Designing a nanobody against a Kribbella recombinase family protein

The target is a recombinase family protein from Kribbella: MTGKAPAVAYVNANLLITESEVTRVRESMARFADEWGYDLDRVHVEDRTSGRSAFNAMVTQLTAEDITTVLVPSLHHFAGIGHPVEVKNHLQLLTAGRVIPTGTT

The starting nanobody, numbered sequentially along its chain, is: QVQLVETGGGLVQPGGSLRLSCTASGFTFDIPYYTWYRQAPGKQRELVAVIRVSNGKTNYTDSVRGRFTISRDNTKNMVYLQMNSLKPEDTAVYYCNVPLDTSWGQGTQVTVSS

Backbone model:
Amino acid sequence: MTGKAPAVAYVNANLLITESEVTRVRESMARFADEWGYDLDRVHVEDRTSGRSAFNAMVTQLTAEDITTVLVPSLHHFAGIGHPVEVKNHLQLLTAGRVIPTGTT
Amino acid sequence: QVQLVETGGGLVQPGGSLRLSCTASGFTFDIPYYTWYRQAPGKQRELVAVIRVSNGKTNYTDSVRGRFTISRDNTKNMVYLQMNSLKPEDTAVYYCNVPLDTSWGQGTQVTVSS
Repeated sequence: MTGKAPAVAYVNANLLITESEVTRVRESMARFADEWGYDLDRVHVEDRTSGRSAFNAMVTQLTAEDITTVLVPSLHHFAGIGHPVEVKNHLQLLTAGRVIPTGTT
Repeated sequence: QVQLVETGGGLVQPGGSLRLSCTASGFTFDIPYYTWYRQAPGKQRELVAVIRVSNGKTNYTDSVRGRFTISRDNTKNMVYLQMNSLKPEDTAVYYCNVPLDTSWGQGTQVTVSS
């Protein structure tokens, strides 16, 4: 909200075994956003039934709302889309912004 | 299914120019942005340029900024890459693409050699 930069997040839930792990990752990302001054608008979650639709929805949001920050637990979460570093570079070029791995520790 | 056809490649001397073209067909939804990639022999494919459809904003990788210009013709679903001041390092197969989950075309070869 006030004074915070907008951000979106991407999580590949296929890397996680349980719903409690997904919940913990989402909570960790929310804490990261709050601590570092990001207004985390939406967490796009890819699961076994979505293919790439959550990633595509995130890209649509980034371009429609001019959001320049993408949070991700680690770049490995992009592995279902393409080579993780290439996906990061693509998003950074598209938005003129940053992809930030948040980590969980 | 989206199909992409790249044309306009060729052999050119250092300092020369080429204009690449891309036609996209077979899609049922509006494409939100277009990209150009290139792949040199033995190297990973790299992103070169992007253009957003809704507002025309562009961005470029640092190695081509100021030399290459991406543009599009909204009426024909055509995307262009104007390449000026070409260097031997620009030698590659150039591909256009739409959002990451589309297949690749055959590309067009650009060779910059004295």

All structures and binding effects described here are computed predictions, and none has been measured.

Q: Binder Y33, in CDR1, rests against target V59, H90 and L94 and hydrogen bonds to H90. Binder D101, in CDR3, has no lasting contact with the target. What happens with Y33T and D101Q together?

A: Predicted binding is reduced, so the starting design stays. The model cannot place this variant reliably on the target. Threonine is probably too short to replace the tyrosine's contacts, although the effects of the two mutations cannot be separated.

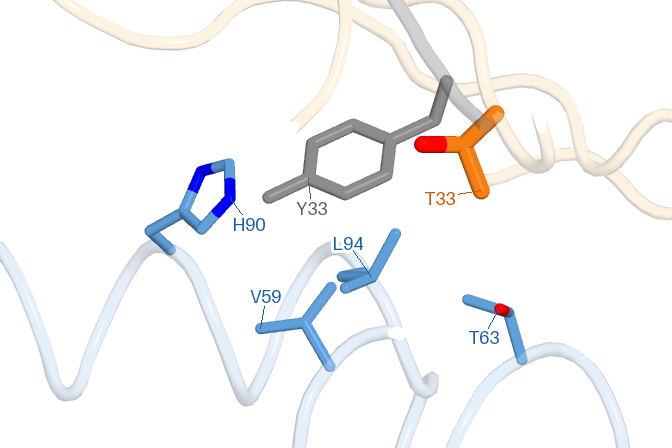
Y33T is shown with the old side chain in gray, the new one in orange and target V59, T63, H90 and L94 in blue. Here and below, any dashes link polar atoms that lie close in one sampled model; only those that persist from model to model count as bonds in the text.

Q: Y33F keeps the ring that meets target V59, H90 and L94 and removes only the hydroxyl. How does it compare with the starting design?

A: It ranks lower and is dropped. Its position on the target is uncertain, but the small chemical difference suggests that the hydroxyl matters, probably through its hydrogen bond to target H90.

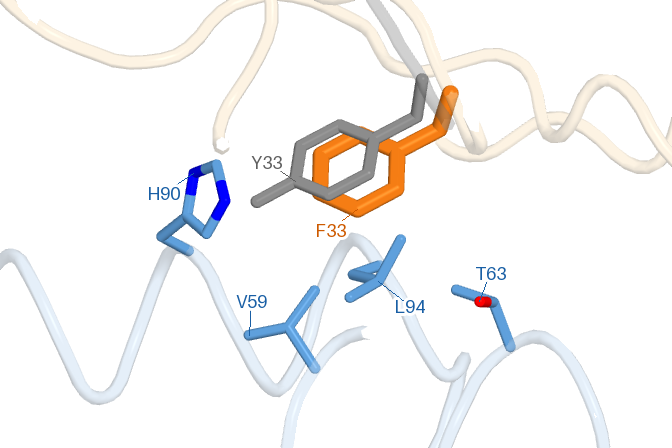
Y33F is shown beside target V59, T63, H90 and L94.

Q: Binder R52, in CDR2, forms a salt bridge with target D66, hydrogen bonds to the backbone of target T63 and touches target L94. Binder L100, in CDR3, lies against target F55 and H90, and its backbone hydrogen bonds to the target's own R52. What do R52K and L100S do?

A: The pair underperforms the starting design in silico, and no dependable binding mode emerges. Lysine keeps the charge with fewer hydrogen bonding options, while serine gives up nonpolar surface. Either could be responsible.

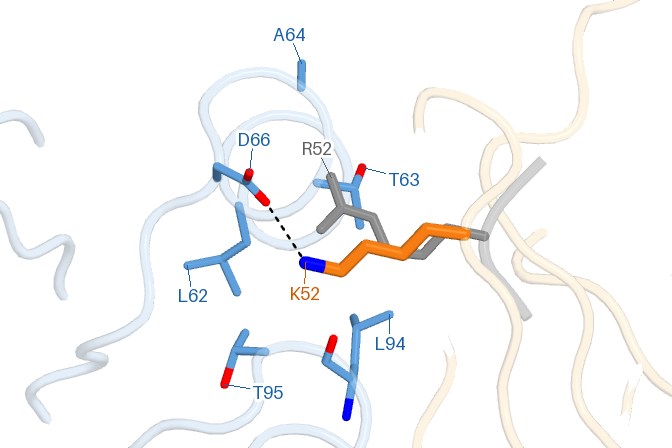
Binder R52K is shown near target T63, A64, D66 and L94.

Q: Binder T35, in CDR1, only grazes target H90, and binder D101 has no regular partner on the target. How do T35R and D101S fare?

A: This design ranks worse, leaving the starting sequence in place. Its docking is unresolved. A long, charged arginine may be hard to fit beside target H90, but D101S could also contribute.

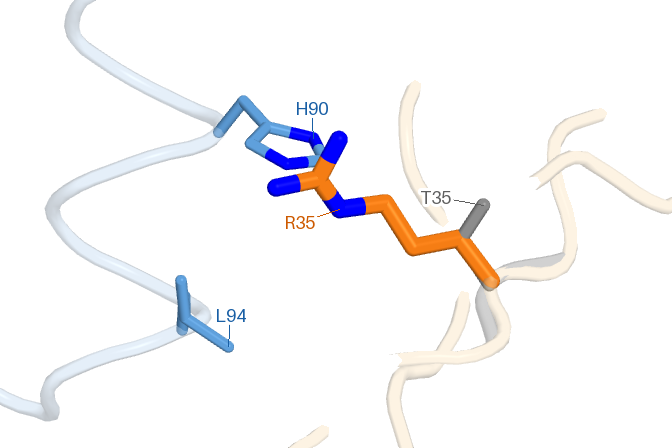
T35R is laid onto the earlier design's pose, next to target H90 and L94.

Q: Y33R puts a flexible, positive side chain where the binder's tyrosine meets target V59, H90 and L94. What is the result?

A: The calculation disfavors it relative to the start, and it is discarded. No trustworthy contacts can be read from the model. Arginine can donate hydrogen bonds, but it probably cannot reproduce the fit of a ring and hydroxyl on this largely nonpolar patch.

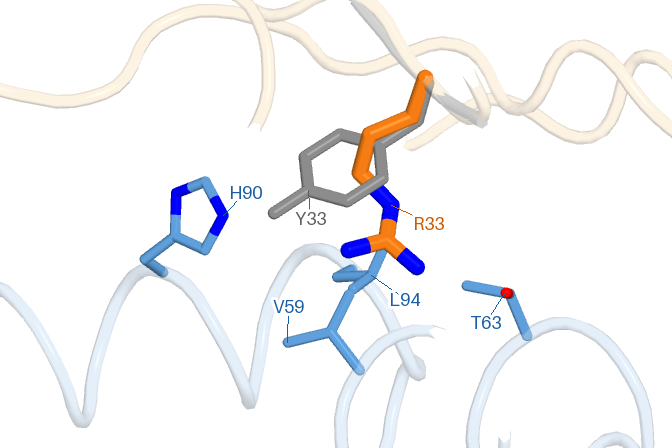
Y33R is overlaid on the earlier design's pose with target V59, T63, H90 and L94.

Q: Binder K57, in CDR2, makes a salt bridge with D66 in a target loop. What follows from K57V?

A: Predicted binding is reduced against the starting design, so the lysine stays. The variant's placement is in doubt. Valine is short and uncharged, making loss of the salt bridge the likely cause.

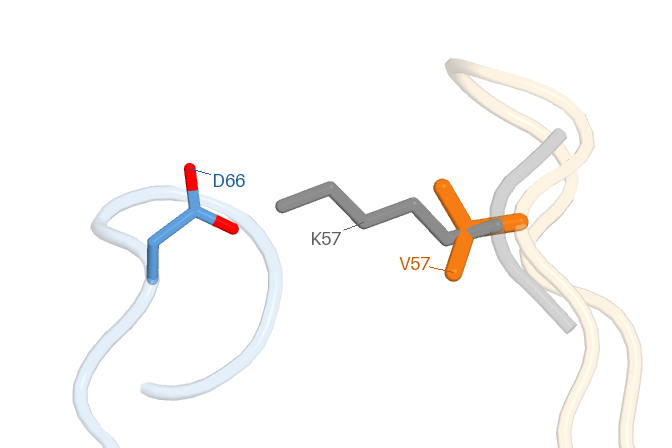
K57V is shown with target D66.

Q: Binder L100 contacts target F55 and H90, with a backbone hydrogen bond to target R52. How does L100F rank?

A: It ranks higher than the start and becomes the best design so far, so L100F is carried forward. Binder F100 lies against N56 and V59 on a target helix, in place of the leucine's contacts. The broad ring may cover that surface well enough to outweigh what is given up.

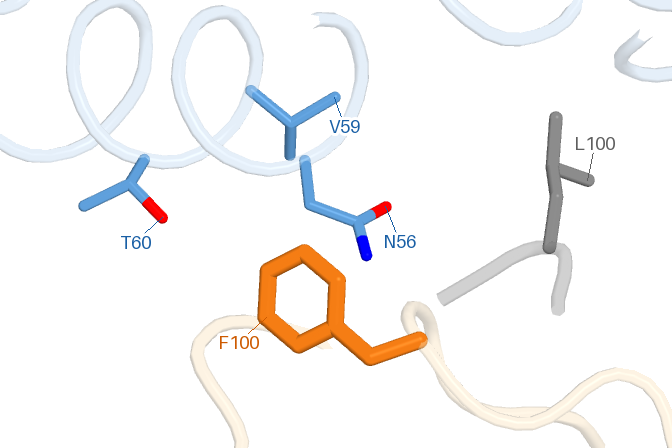
L100F is shown near target N56, V59 and T60, with the old binder laid onto the new pose.

Q: Binder N59, in CDR2, touches target L93 and hydrogen bonds to its backbone, while binder F100 sits against target N56 and V59. What is the effect of N59Y with F100H?

A: The design ranks far worse than the best design so far, and neither mutation is kept. The model finds no convincing arrangement of the complex. Tyrosine may be too long to preserve the asparagine's hydrogen bond, and histidine is more polar than phenylalanine, but their shares of the loss are unknown.

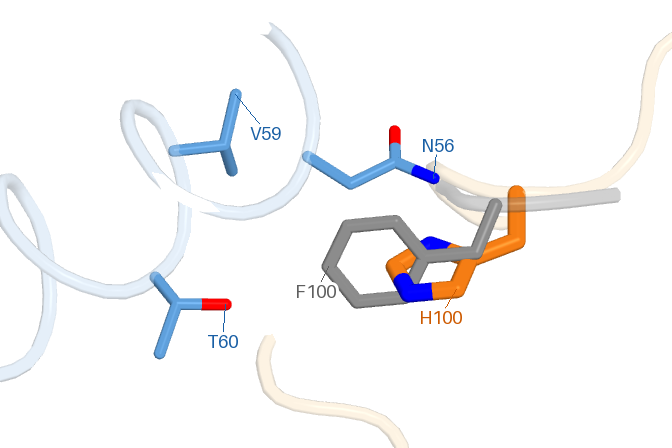
F100H is laid onto the earlier design's pose beside target N56, V59 and T60.

Q: Binder F29, in CDR1, makes no consistent target contact. What happens when F29S accompanies F100L, which replaces the ring against target N56 and V59 with the original leucine?

A: The pair ranks lower than the L100F design and is set aside. Neither S29 nor L100 of the binder holds a contact with the target. This fits a preference for phenylalanine at position 100, though F29S might also disturb the shape of CDR1.

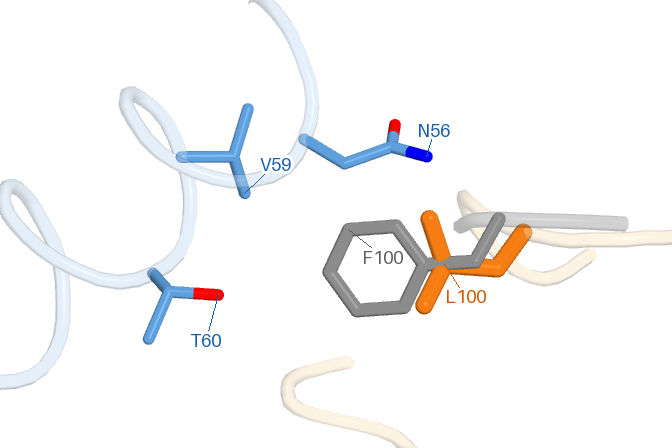
F100L is shown with target N56, V59 and T60.

Q: Binder P32, in CDR1, makes only glancing contact with target T63. What does P32V do?

A: Predicted binding is greatly reduced compared with the best design so far, and proline stays. The variant cannot be positioned with confidence, and so slight a contact does not explain the loss. Proline restricts the backbone and may help hold the neighboring binder Y33 in place.

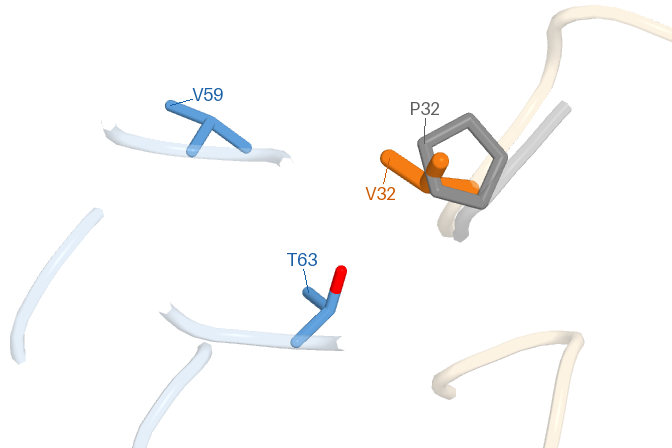
P32V is shown near target V59 and T63.

Q: Y33W enlarges the ring that lies on target V59, H90 and L94 and offers a different hydrogen bond donor. How does it compare with the best design so far?

A: It underperforms by a wide margin in silico and is dropped. Its binding mode is unclear. Tryptophan's bulk and differently placed donor probably fail to match the geometry that tyrosine achieves at target H90.

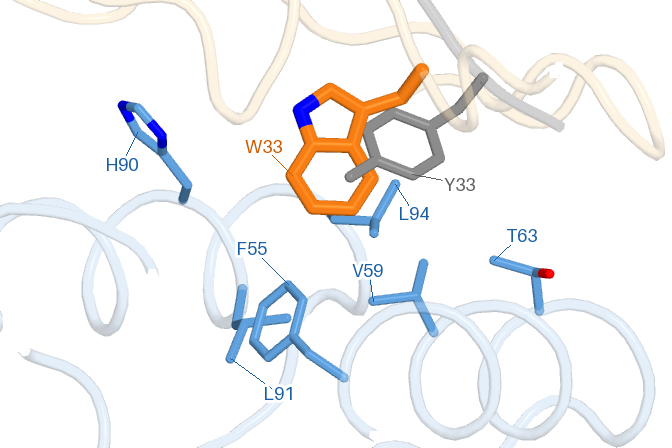
Y33W is shown among target F55, V59, H90, L91 and L94.

Q: Binder S54, in CDR2, brushes target T63. What happens when S54R is combined with Y33F, which removes the hydroxyl beside target H90?

A: The calculation strongly disfavors the pair, and the L100F design remains the best so far. No reliable complex is predicted. Y33F already ranks lower alone in the starting design, so it plausibly contributes here, while the effect of S54R is unknown.

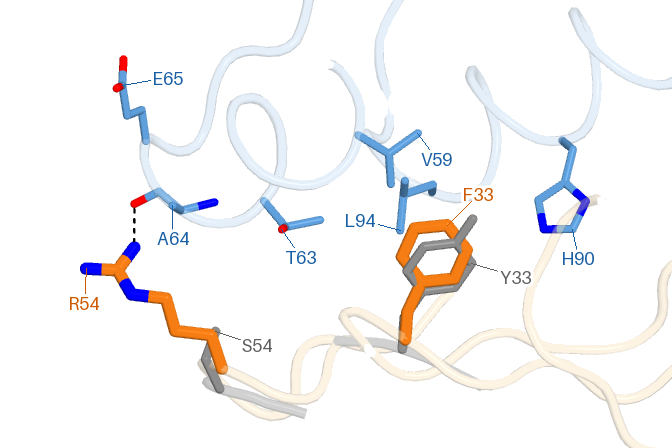
Y33F and S54R are shown with target V59, T63, E65, H90 and L94.

Q: Binder R52 pairs with target D66, hydrogen bonds to the backbone of target T63 and touches target L94. Binder N55, also in CDR2, has no persistent contact. What do R52I and N55D do together?

A: Predicted binding is greatly improved, and both join L100F in the best design so far. Binder I52 nestles against target T63 and L94, and binder D55 hydrogen bonds to target T63. The nanobody also shifts. The backbone of its D30 now hydrogen bonds to target N56, its P32 meets target F55 and N56, and its F100 leaves target N56 and V59. A compact nonpolar residue may allow a fit worth more than the lost salt bridge, but this design alone cannot divide the credit.

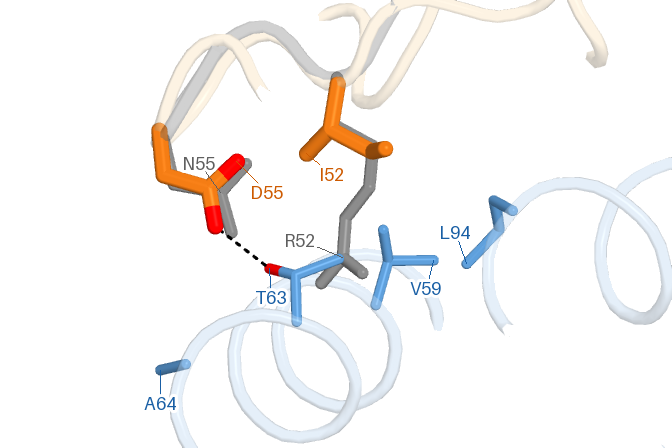
R52I and N55D are shown near target V59, T63, A64 and L94, with the old binder laid onto the new pose.

Q: Binder I52 now contacts target T63 and L94. What does I52R do with binder D55 still present?

A: It ranks far lower, so isoleucine is retained. The arginine touches the same two target residues and hydrogen bonds to T63, but does not recover its salt bridge. Binder D55 and K57 lose their hydrogen bonds to target T63, and binder P32 loses target F55. This single reversal shows that isoleucine matters to the prediction, probably by letting its neighbors settle against the helix. Whether N55D adds anything remains open.

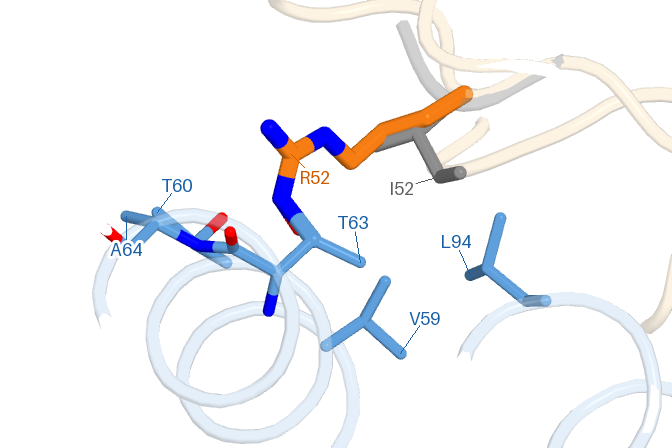
Binder I52R is shown with target V59, T60, T63, A64 and L94.

Q: Binder S54 lightly contacts target T60 and T63, and binder P99, in CDR3, skims target I81, G82 and H90. How do S54T and P99Y fare?

A: They rank far worse than the best design so far and are discarded. Binder T54 just reaches target T63, and binder Y99 lies against target N56. The nanobody moves, with its F100 gaining contact with target H90 and a backbone hydrogen bond to target R52. Meanwhile binder D30 loses target N56, and binder P32 loses target F55 and N56. Those CDR1 contacts may be worth more than the gains, though neither mutation is tested alone.

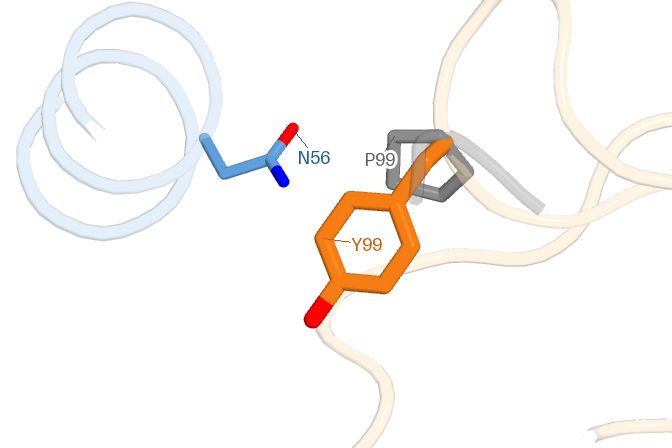
P99Y is shown beside target N56, with the old binder laid onto the new pose.

Q: In the best design so far, binder Y33 touches target F55 as well as V59, H90 and L94, and still hydrogen bonds to H90. What is the outcome of Y33H?

A: Predicted binding is sharply reduced, and tyrosine stays. The model leaves the variant's placement unsettled. Histidine is aromatic and can hydrogen bond, but it is probably too short and polar to fill the tyrosine's role.

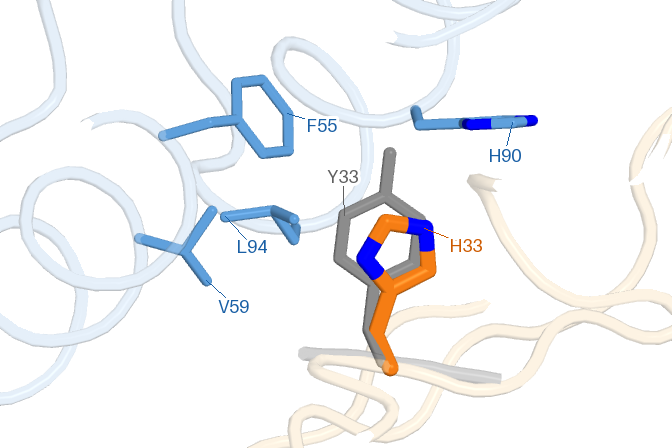
Y33H is laid onto the earlier design's pose with target F55, V59, H90 and L94.

Q: Binder T35 now sits directly against target H90. What does T35R do by itself?

A: It is strongly disfavored by the calculation relative to the best design so far and is not kept. Its contacts cannot be assigned reliably. With no second mutation involved, the loss belongs to T35R, and a likely reason is too little room for a large, charged side chain beside target H90.

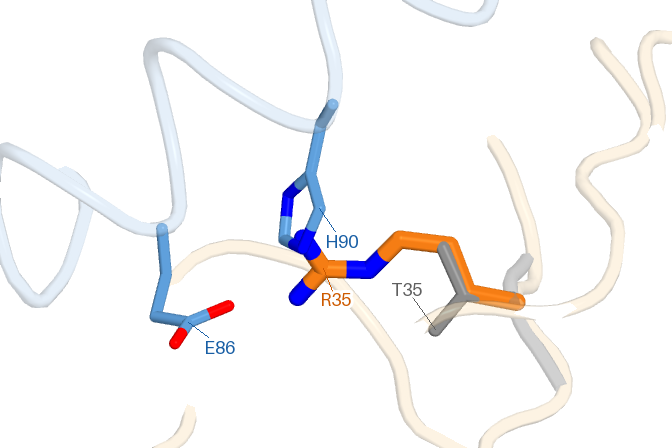
T35R is overlaid on the earlier design's pose near target E86 and H90.

Q: Binder P99 has only marginal contact with target I81, G82 and H90. How does P99N rank?

A: It ranks far below the best design so far, so proline is retained. The backbone of binder N99 hydrogen bonds to target R52, and binder F100 gains target V87 and H90. As in the design containing P99Y, binder D30 loses target N56 and binder P32 loses target F55 and N56. Proline may hold CDR3 in a shape that lets CDR1 reach this helix.

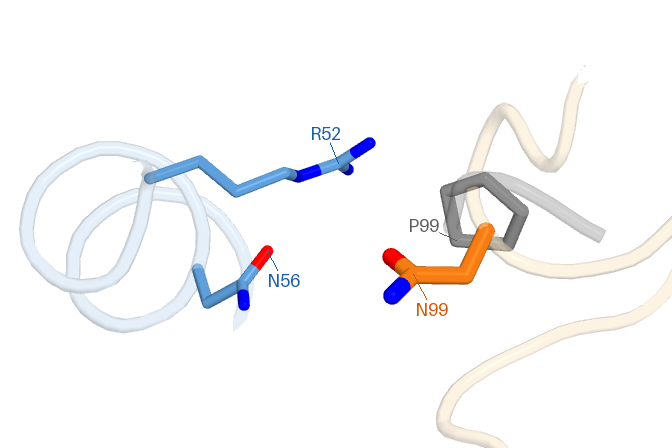
P99N is shown near target R52 and N56, with the old binder laid onto the new pose.

The best design overall carries R52I, N55D and L100F, ranks far higher than the start and has a confidently predicted interface: QVQLVETGGGLVQPGGSLRLSCTASGFTFDIPYYTWYRQAPGKQRELVAVIIVSDGKTNYTDSVRGRFTISRDNTKNMVYLQMNSLKPEDTAVYYCNVPFDTSWGQGTQVTVSS

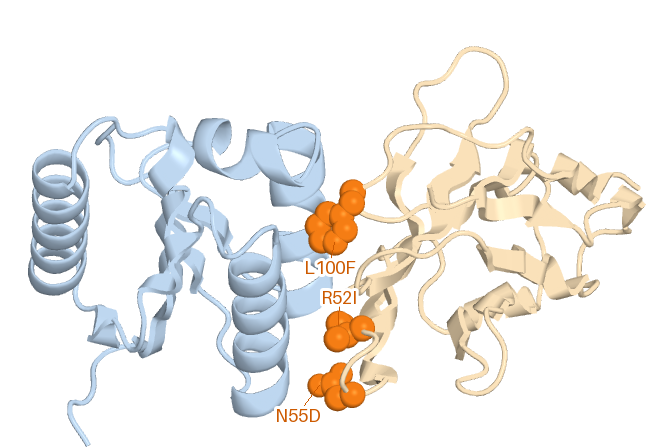
The whole final complex is shown with the target in pale blue, the binder in pale orange and the side chains that differ from the start as orange spheres.

The predictions favor a binder that covers the target's helical patch of F55, V59, H90, L93 and L94 with well placed hydrogen bonds and nonpolar contacts. Binder position 33 calls for tyrosine, whose ring and hydroxyl both appear to count. Small T35 and framework Y37 of the binder also meet target H90, while binder L47, V50 and N59 gather around target L93. Of these, Y37, L47 and V50 are never varied, and N59 changes only in a pair.

In CDR2, the calculation prefers compact, nonpolar isoleucine at 52, against target T63 and L94, and a positive lysine at 57 for target D66. Binder D55 hydrogen bonds to target T63, though its separate value is untested. In CDR3, phenylalanine is favored at 100, where it ends up against target R52, F55 and I81.

The predictions argue against replacing binder Y33, even with another aromatic residue, against arginine at binder 35 or 52, and against removing the binder's prolines at 32 and 99. They also disfavor new CDR3 contacts that come at the expense of CDR1's hold on target F55 and N56.